# Shaping a minibinder for a DUF4912 protein

How can a small protein hold on to a surface that is partly greasy and partly polar? The site on the DUF4912 domain-containing protein of *Dethiobacter alkaliphilus* spans a helix, a loop and a strand, mixing leucines and aromatic rings with serines, charged side chains and exposed backbone. A binder has to cover the nonpolar parts while replacing the hydrogen bonds that the polar parts would make with water.

Target sequence: MTACQHIRENAMHLMVQTPYTLFAYWDVTPEYLELAKSSLPGEHFGLQIRLVRETAEGAEIADTLSIPSQEIKGRTYFSRQNPYNAYYAELGLSYQGGFFTLLRSAPVITPPAGKATKHLMPKSTTESHRKDTSGSQLVPDSLPFAYSPAENKGSRGD

Starting binder, 64 residues: MKYSKKELKELSRELIKNGISPFGAQHILFAVNGVELYPDFSKENLSDKERRQIPKYIKKLKNQ

Computed backbone of the complex, before any changes:
Amino acid sequence: MTACQHIRENAMHLMVQTPYTLFAYWDVTPEYLELAKSSLPGEHFGLQIRLVRETAEGAEIADTLSIPSQEIKGRTYFSRQNPYNAYYAELGLSYQGGFFTLLRSAPVITPPAGKATKHLMPKSTTESHRKDTSGSQLVPDSLPFAYSPAENKGSRGD
Amino acid sequence: MKYSKKELKELSRELIKNGISPFGAQHILFAVNGVELYPDFSKENLSDKERRQIPKYIKKLKNQ
Repeated sequence: MTACQHIRENAMHLMVQTPYTLFAYWDVTPEYLELAKSSLPGEHFGLQIRLVRETAEGAEIADTLSIPSQEIKGRTYFSRQNPYNAYYAELGLSYQGGFFTLLRSAPVITPPAGKATKHLMPKSTTESHRKDTSGSQLVPDSLPFAYSPAENKGSRGD
Repeated sequence: MKYSKKELKELSRELIKNGISPFGAQHILFAVNGVELYPDFSKENLSDKERRQIPKYIKKLKNQ
């Protein structure tokens, strides 16, 4: 219970659980929240998580979760998602007329549907633990590899 | 944190009044208080002009 107090790192993580389910964890400090609120209108803010799916036509919101404003750290699952799709998650403040992103996860890619193939890589199961081969979608029996697809938002959004 | 909630709001309003965007003001306030925003915040939310101007504001405020 007291062994994991290093979690307060102002971070959001997203991990693939299955081709259809993602797991998200977030931790934001009160200081971070106060700084973010300082430039936003109003006094009342909601916390919201957006699961974003990247498609060929751009980013779309795959799911949204409103969370209690006091739940500044927590975890959740996002079910019924698409296999072989790129996702990232955002924790944000919702306010009158807007949404301010507080934290954003690294992107991940869900594996293809219905395929739980054996390891195609001979002995690399432990080597692929969050090293340079993150995103191996063919290993569903261990905790997820984070797959980092290329980020192209800066090419147009200037 | 070094600033009260009221002081943060006042500083933010002054930055915006001087032509800094709300996201730019947040970037400055985070940096001055030593709190990191998520990666790529500045690339996604700030113009090239703001990205060049904001470090000067951060340095000025940190030296106070």

All structures here come from models, and their effects on binding are predicted from those models, not measured. Every replacement is in the binder, and each mutant is built on and compared with the best design so far, the incumbent.

## 1. Can methionine stand in for an aromatic ring?

F30M changes a helix 2 residue that rests against the target's Y32, L35 and A36. The replacement is computed to be unfavorable, and the mutant cannot be placed reliably. Methionine is also hydrophobic, but its flexible chain probably covers this patch less well than a flat ring.

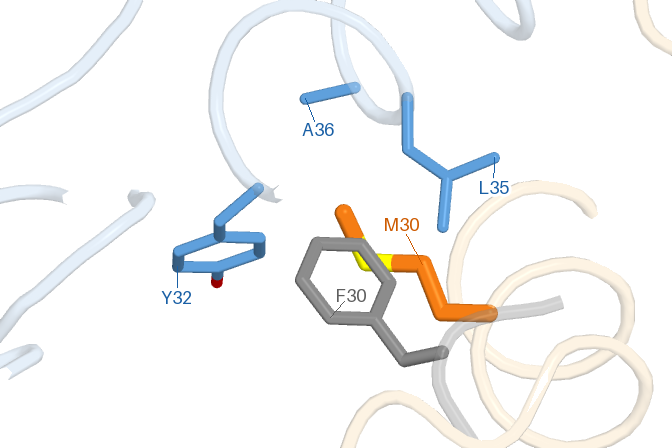
F30M beside the target's Y32, L35 and A36, with the old side chain gray, the new one orange and target residues blue. In every panel, a dashed line is a polar contact in that particular model; some don't hold up in repeat predictions, and the text doesn't count them.

## 2. What does a tyrosine do at loop position 37?

L37Y enlarges a residue that only grazes the target's Y32. It is predicted to be damaging, with no dependable binding geometry. The larger ring may disturb the binder's loop, though so faint a starting contact explains little.

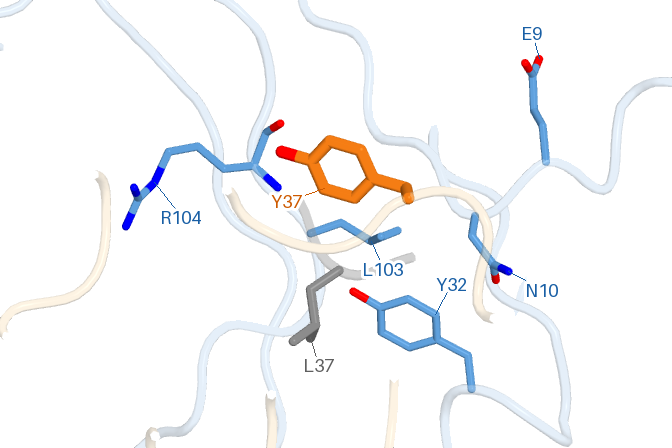
L37Y with the target's N10, Y32, L103 and R104.

## 3. How does Y38L+E44F+L46K fare?

Binder Y38 lies against the target's T101, L103 and R104, and binder E44 forms a salt bridge with that arginine. Binder L46 has no lasting contact. The combination is computed to be unfavorable, and its placement is uncertain. Losing both a ring and a charge partner near the target's R104 could be responsible.

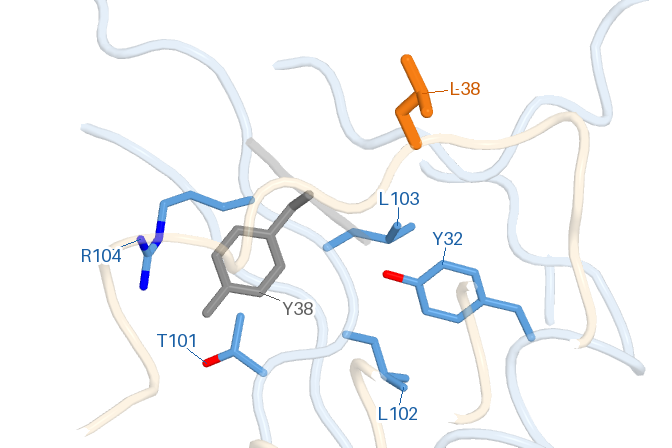
Y38L with the target's Y32 and T101 through R104.

## 4. What follows from S12A+L37F+D40E?

In helix 1, S12 hydrogen-bonds to the target's S39 and the backbone of its S38. Binder L37 brushes the target's Y32, while binder D40 has no regular partner. Together the replacements are predicted to be damaging, leaving no well-defined complex. Alanine lacks serine's hydroxyl, but the new ring at 37 is also a suspect.

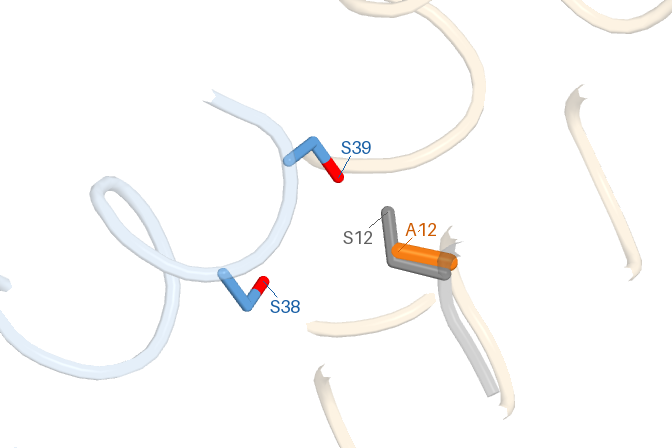
S12A next to the target's S38 and S39.

## 5. What do the aromatics of M1W+E36Y+D48Y bring?

The binder's M1 sits on the target's E31, E34 and L35. Binder E36 hardly reaches the target's Y32, and binder D48 makes no persistent contact. This mutant is computed to be unfavorable and cannot be positioned with confidence. The rings may simply not fit, although none is tested separately.

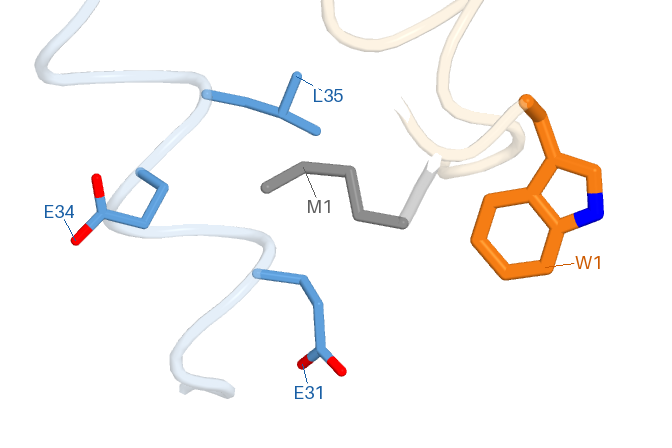
M1W near the target's E31, E34 and L35.

## 6. What is the effect of M1I+Q26Y+Y38D?

Binder Q26, in helix 2, hydrogen-bonds to the backbone of the target's A36 and touches its S39 and F100. Binder M1 and Y38 meet the target's helix and strand, respectively. The set is predicted to be damaging, and no trustworthy arrangement emerges. Crowding at 26 or a charge in place of the ring at 38 could each contribute.

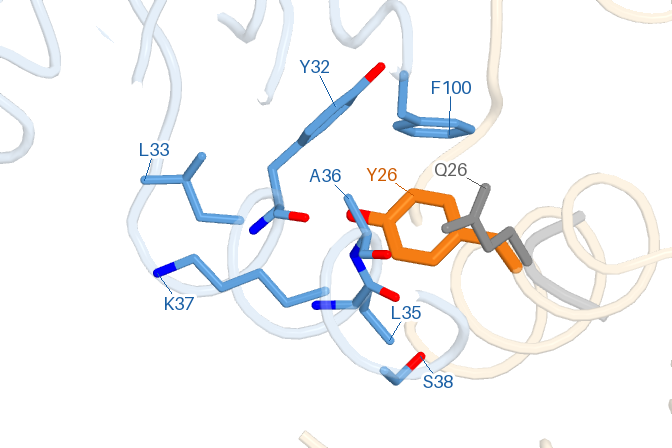
Q26Y among the target's Y32, L35, A36, S38 and F100.

## 7. What happens with a tyrosine in helix 1?

I16Y replaces an isoleucine that has no consistent contact with the target. It is predicted to be strongly advantageous, and the mutant becomes the incumbent. The tyrosine hydrogen-bonds to the backbone of the target's S39 and L40 and leans on its P41. Its length and hydroxyl probably suit a loop that offers both a proline ring and free backbone groups.

The binder also shifts. Its A25 now meets the target's S39 and its L29 meets S38 and S39, while binder S12 lets go of the target's S39 and binder M1 leaves the target's E34.

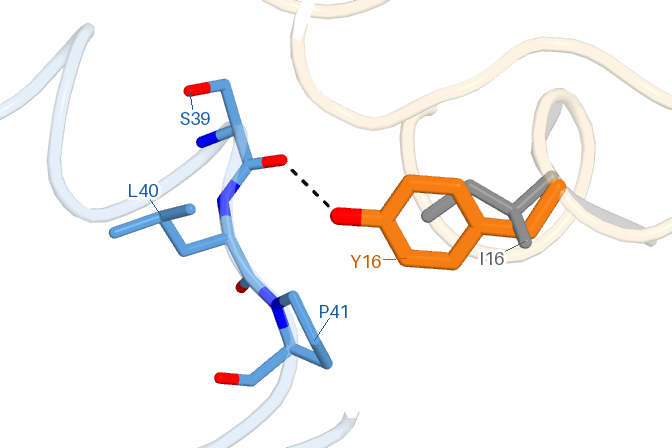
I16Y with the target's S39, L40 and P41.

## 8. How does the incumbent respond to Q26N+Y38W+N45L?

In the shifted complex, binder Q26 touches the target's F100, and the backbone of binder Y38 hydrogen-bonds to the target's Y32. Binder N45 has no settled contact. The combination is computed to be highly unfavorable, with no reliable placement. Asparagine tends to weaken helices and tryptophan might crowd the loop, but the cause is unresolved.

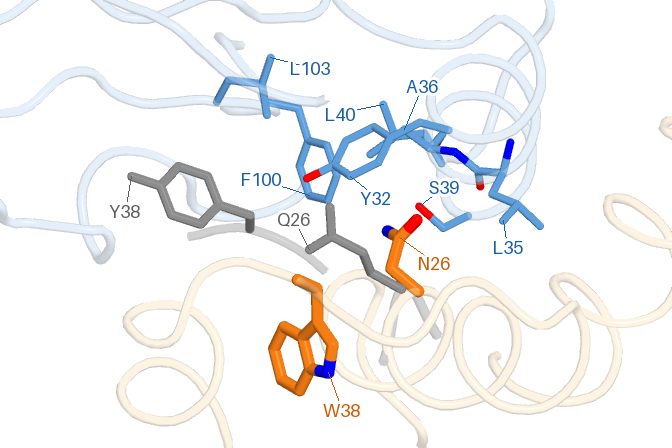
Y38W and Q26N with the target's Y32, A36, S39 and F100.

## 9. What comes of K9H+P22K+A25H?

Binder K9 hydrogen-bonds to the backbone of the target's K37, L40 and G42. Binder P22 skims the target's S39, L40, P41 and F100, and binder A25 rests on that serine. The mutant is predicted to be severely damaging, and its position on the target is undetermined. Histidine probably cannot reproduce lysine's long reach to several carbonyls, and the larger residues at 22 and 25 may lack room.

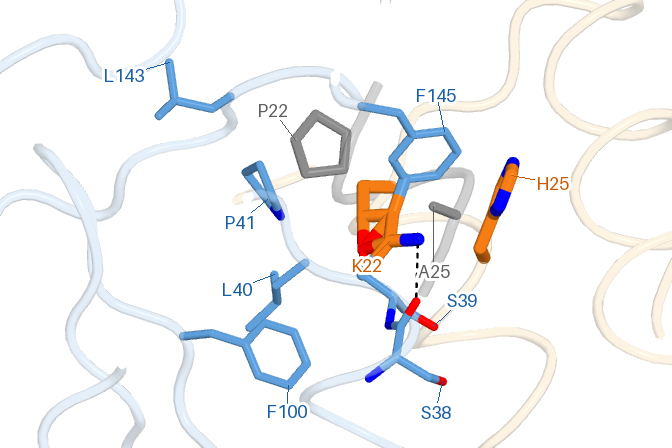
P22K and A25H near the target's S39, L40, P41 and F100.

## 10. What if F23A+F30L+Y38V makes three side chains smaller?

Binder F23 contacts the target's F100, binder F30 covers its Y32, L35 and A36, and binder Y38 bonds through its backbone to that tyrosine. The result is computed to be unfavorable. The alanine scarcely reaches the target's F100, the leucine keeps only its L35, and the valine touches its N10 and Y32. Binder P39 takes over the backbone bond, but reduced nonpolar coverage probably outweighs this.

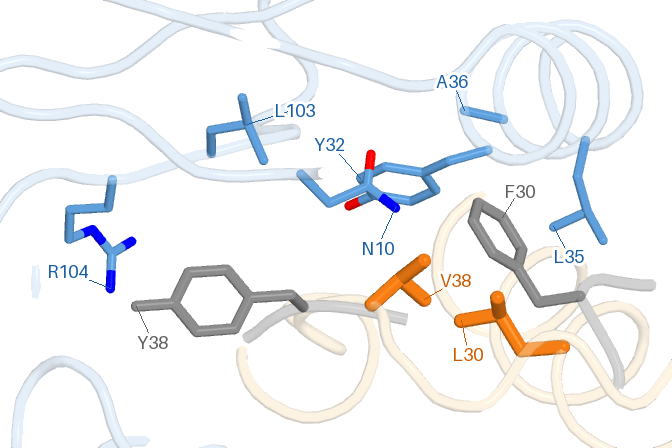
Y38V and F30L with the target's N10, Y32, L35 and A36.

## 11. What does Q26A+D40E+F41Y change?

Binder Q26 touches the target's F100, binder D40 has no stable partner, and binder F41, in helix 3, lies on the target's T101 and R104. The trio is computed to be favorable, and all three replacements pass into the new incumbent.

The tyrosine keeps the ring's contacts and adds a hydrogen bond to the backbone of the target's T101. The alanine still meets the target's F100, and the glutamate remains unengaged. Binder M1 regains the target's E34, and binder P22 settles on the target's P41. The new hydrogen bond is an appealing explanation, but no replacement can take the credit alone.

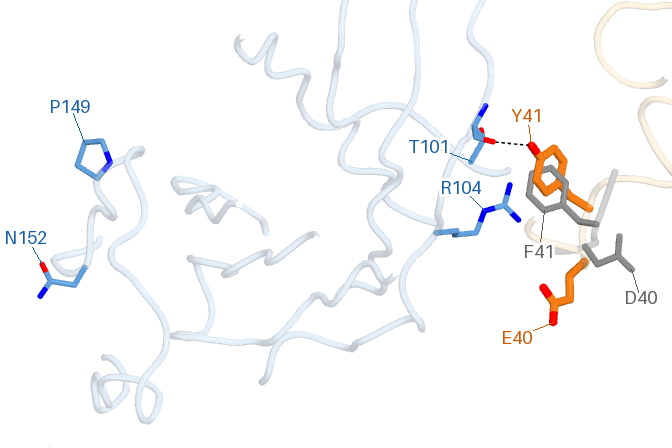
F41Y and D40E with the target's T101, R104, P149 and N152.

## 12. Where does K5L+F23Y+Y38P lead?

Binder K5 lies against the target's E34, binder F23 against its F100, and the backbone of binder Y38 bonds to its Y32. This set is predicted to be very damaging. The leucine and the new tyrosine keep their partners, but the proline loses the hydrogen bond, and binder M1 comes off the target's helix. Proline has no backbone NH and restricts a loop's shape, which makes it a plausible culprit.

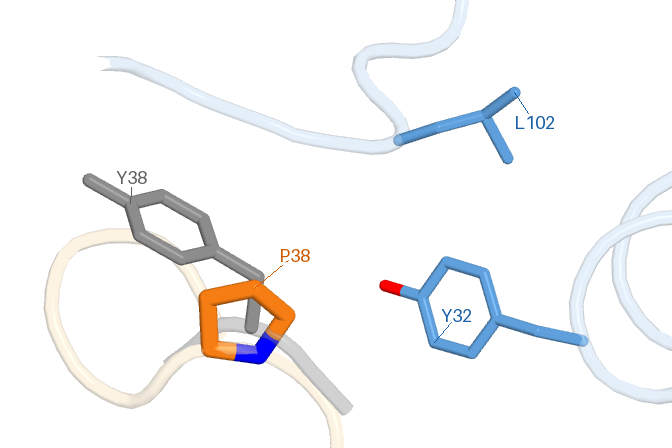
Y38P beside the target's Y32 and L102.

## 13. What does K5L do alone?

This mutant changes only the helix 1 lysine that touches the target's E34. It is predicted to be tolerated, with essentially no change, so the incumbent stays. Leucine keeps the contact, and binder S12 picks up the target's S39. A positive charge seems unnecessary here, and the previous mutant's loss probably involves F23Y, Y38P or both.

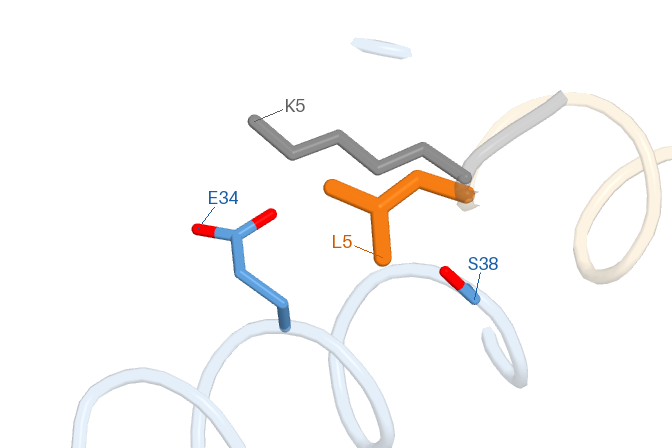
K5L with the target's E34 and S38.

## 14. How does L37R+Y38H+Y41F compare?

Binder L37 lightly touches the target's Y32 and F100, binder Y38 has its backbone bond to that tyrosine, and binder Y41 bonds to the backbone of the target's T101. The mutant is computed to be unfavorable. Histidine keeps the backbone bond and gains contacts with the target's L103 and R104, including a hydrogen bond, while the new arginine makes little contact. Phenylalanine moves to the target's Y32, F100 and L102 and loses the bond to T101. That fits a useful role for the hydroxyl at 41, without proving it.

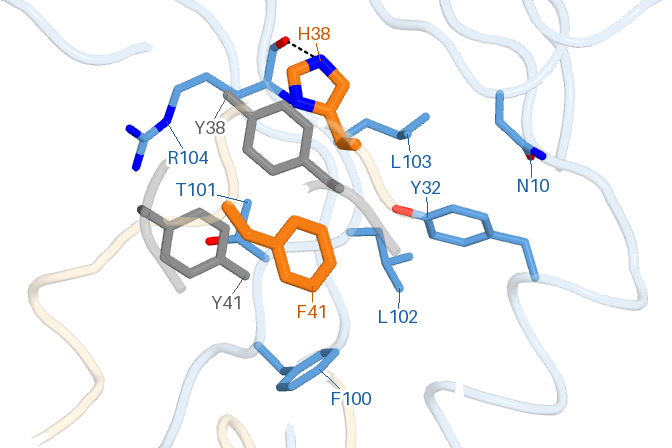
Y38H and Y41F with the target's Y32 and F100 through R104.

## 15. Can serine take the place of asparagine at 33?

N33S shortens a helix 2 residue that rests on the target's L35. For so small a change, it is predicted to be remarkably damaging. Serine only just reaches the leucine, and binder M1 loses the target's E31, E34 and L35. The asparagine may both cover the leucine and help hold the binder's N-terminus in place.

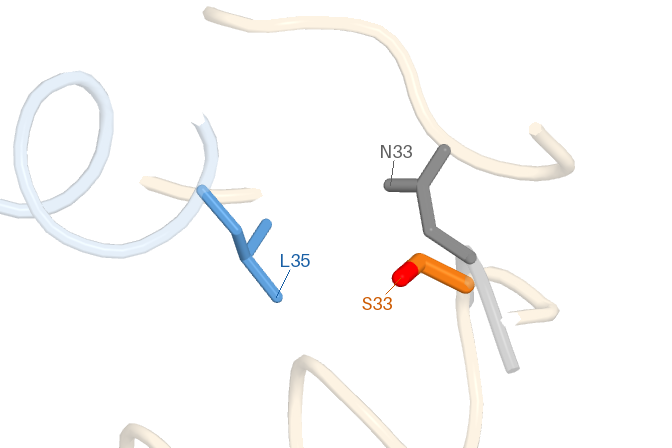
N33S beside the target's L35.

## 16. What results from M1I+K9Y+E36N?

Binder M1 lies along the target's helix, binder K9 bonds to the backbone of its K37, L40 and G42, and binder E36 grazes its Y32. The combination is computed to be strongly unfavorable, with no credible binding geometry. Losing lysine's amino group is a likely factor, though K9 is never replaced alone.

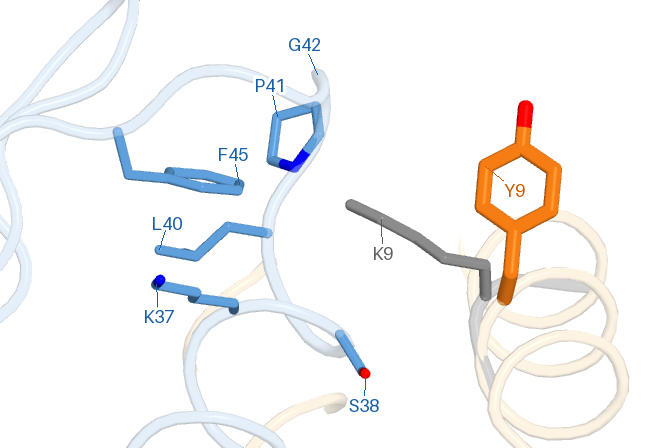
K9Y with the target's K37, S38, L40, P41 and G42.

## 17. What does the target make of K5I+F30N+E36R?

Binder K5 contacts the target's E34, binder F30 spans its Y32, L35 and A36, and binder E36 is at the edge of that patch. These replacements are predicted to be heavily damaging, and the complex is poorly defined. Since position 5 accepts leucine and F30M alone is computed to be unfavorable, suspicion falls mainly on the lost ring.

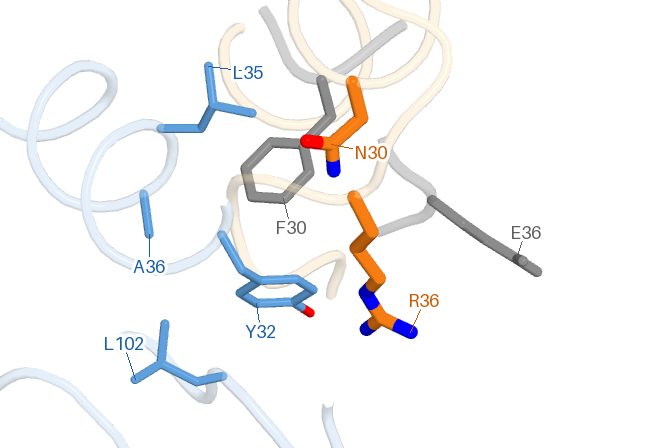
F30N and E36R with the target's Y32, L35, A36 and L102.

## 18. How does L37Y behave in the present incumbent?

Binder L37 now brushes both Y32 and F100 of the target. L37Y is again computed to be unfavorable. This time the ring sits against both aromatics and binder E44 forms a salt bridge with the target's R104, while binder M1 loses the target's E34. These contacts do not account for the drop.

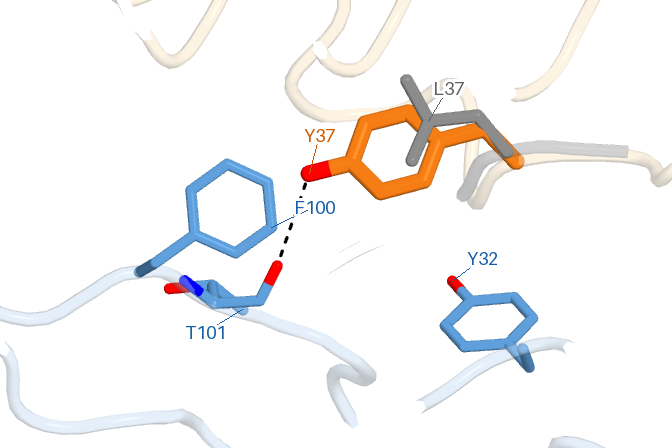
L37Y with the target's Y32, F100 and T101.

## 19. What is the outcome of S12L+A26S+Y38L?

Binder S12 hydrogen-bonds to the backbone of the target's S38, binder A26 meets its F100, and binder Y38 bonds through its backbone to the target's Y32. The mutant is predicted to be deeply damaging and has no reliable placement. Leucine at 12 removes a hydroxyl and adds bulk near the target's backbone, but the other replacements may share the blame.

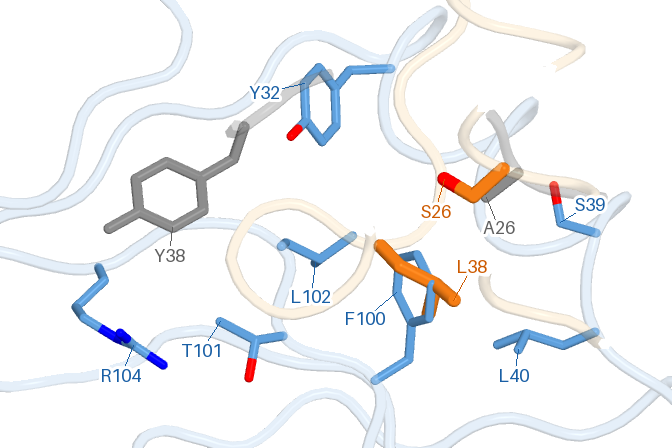
Y38L and A26S with the target's Y32, S39, F100 and T101.

## What does this target want from a binder?

The best design is mutant 11, carrying I16Y+Q26A+D40E+F41Y. It is predicted to bind far better than the start, through a confidently modelled interface.

Final sequence: MKYSKKELKELSRELYKNGISPFGAAHILFAVNGVELYPEYSKENLSDKERRQIPKYIKKLKNQ

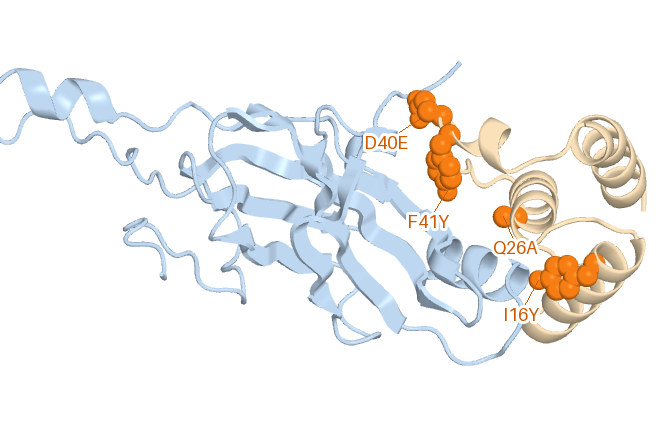
The whole final complex, with the target pale blue, the binder pale orange and side chains that differ from the start as orange spheres.

The predictions favor side chains that hydrogen-bond to the target's exposed backbone. The clearest case is tyrosine at binder position 16, which also lies on the target's P41. Binder K9 and S12 bond to the same stretch of backbone and binder Y41 to the strand, though the evidence for these comes from combined replacements.

On the target's helix, they favor an aromatic ring at binder position 30 and asparagine over serine at 33, with binder M1, L8 and V35 also surrounding the target's L35. The best design meets the target's F100 with binder F23 and A26, and its S39 with binder A25 and L29. Binder position 5 accepts lysine or leucine.

The predictions argue against giving up the ring at 30, shortening 33 or putting tyrosine at 37. Binder Y38 is safest left alone, since every mutant that changes it is computed to be unfavorable, although always alongside other replacements.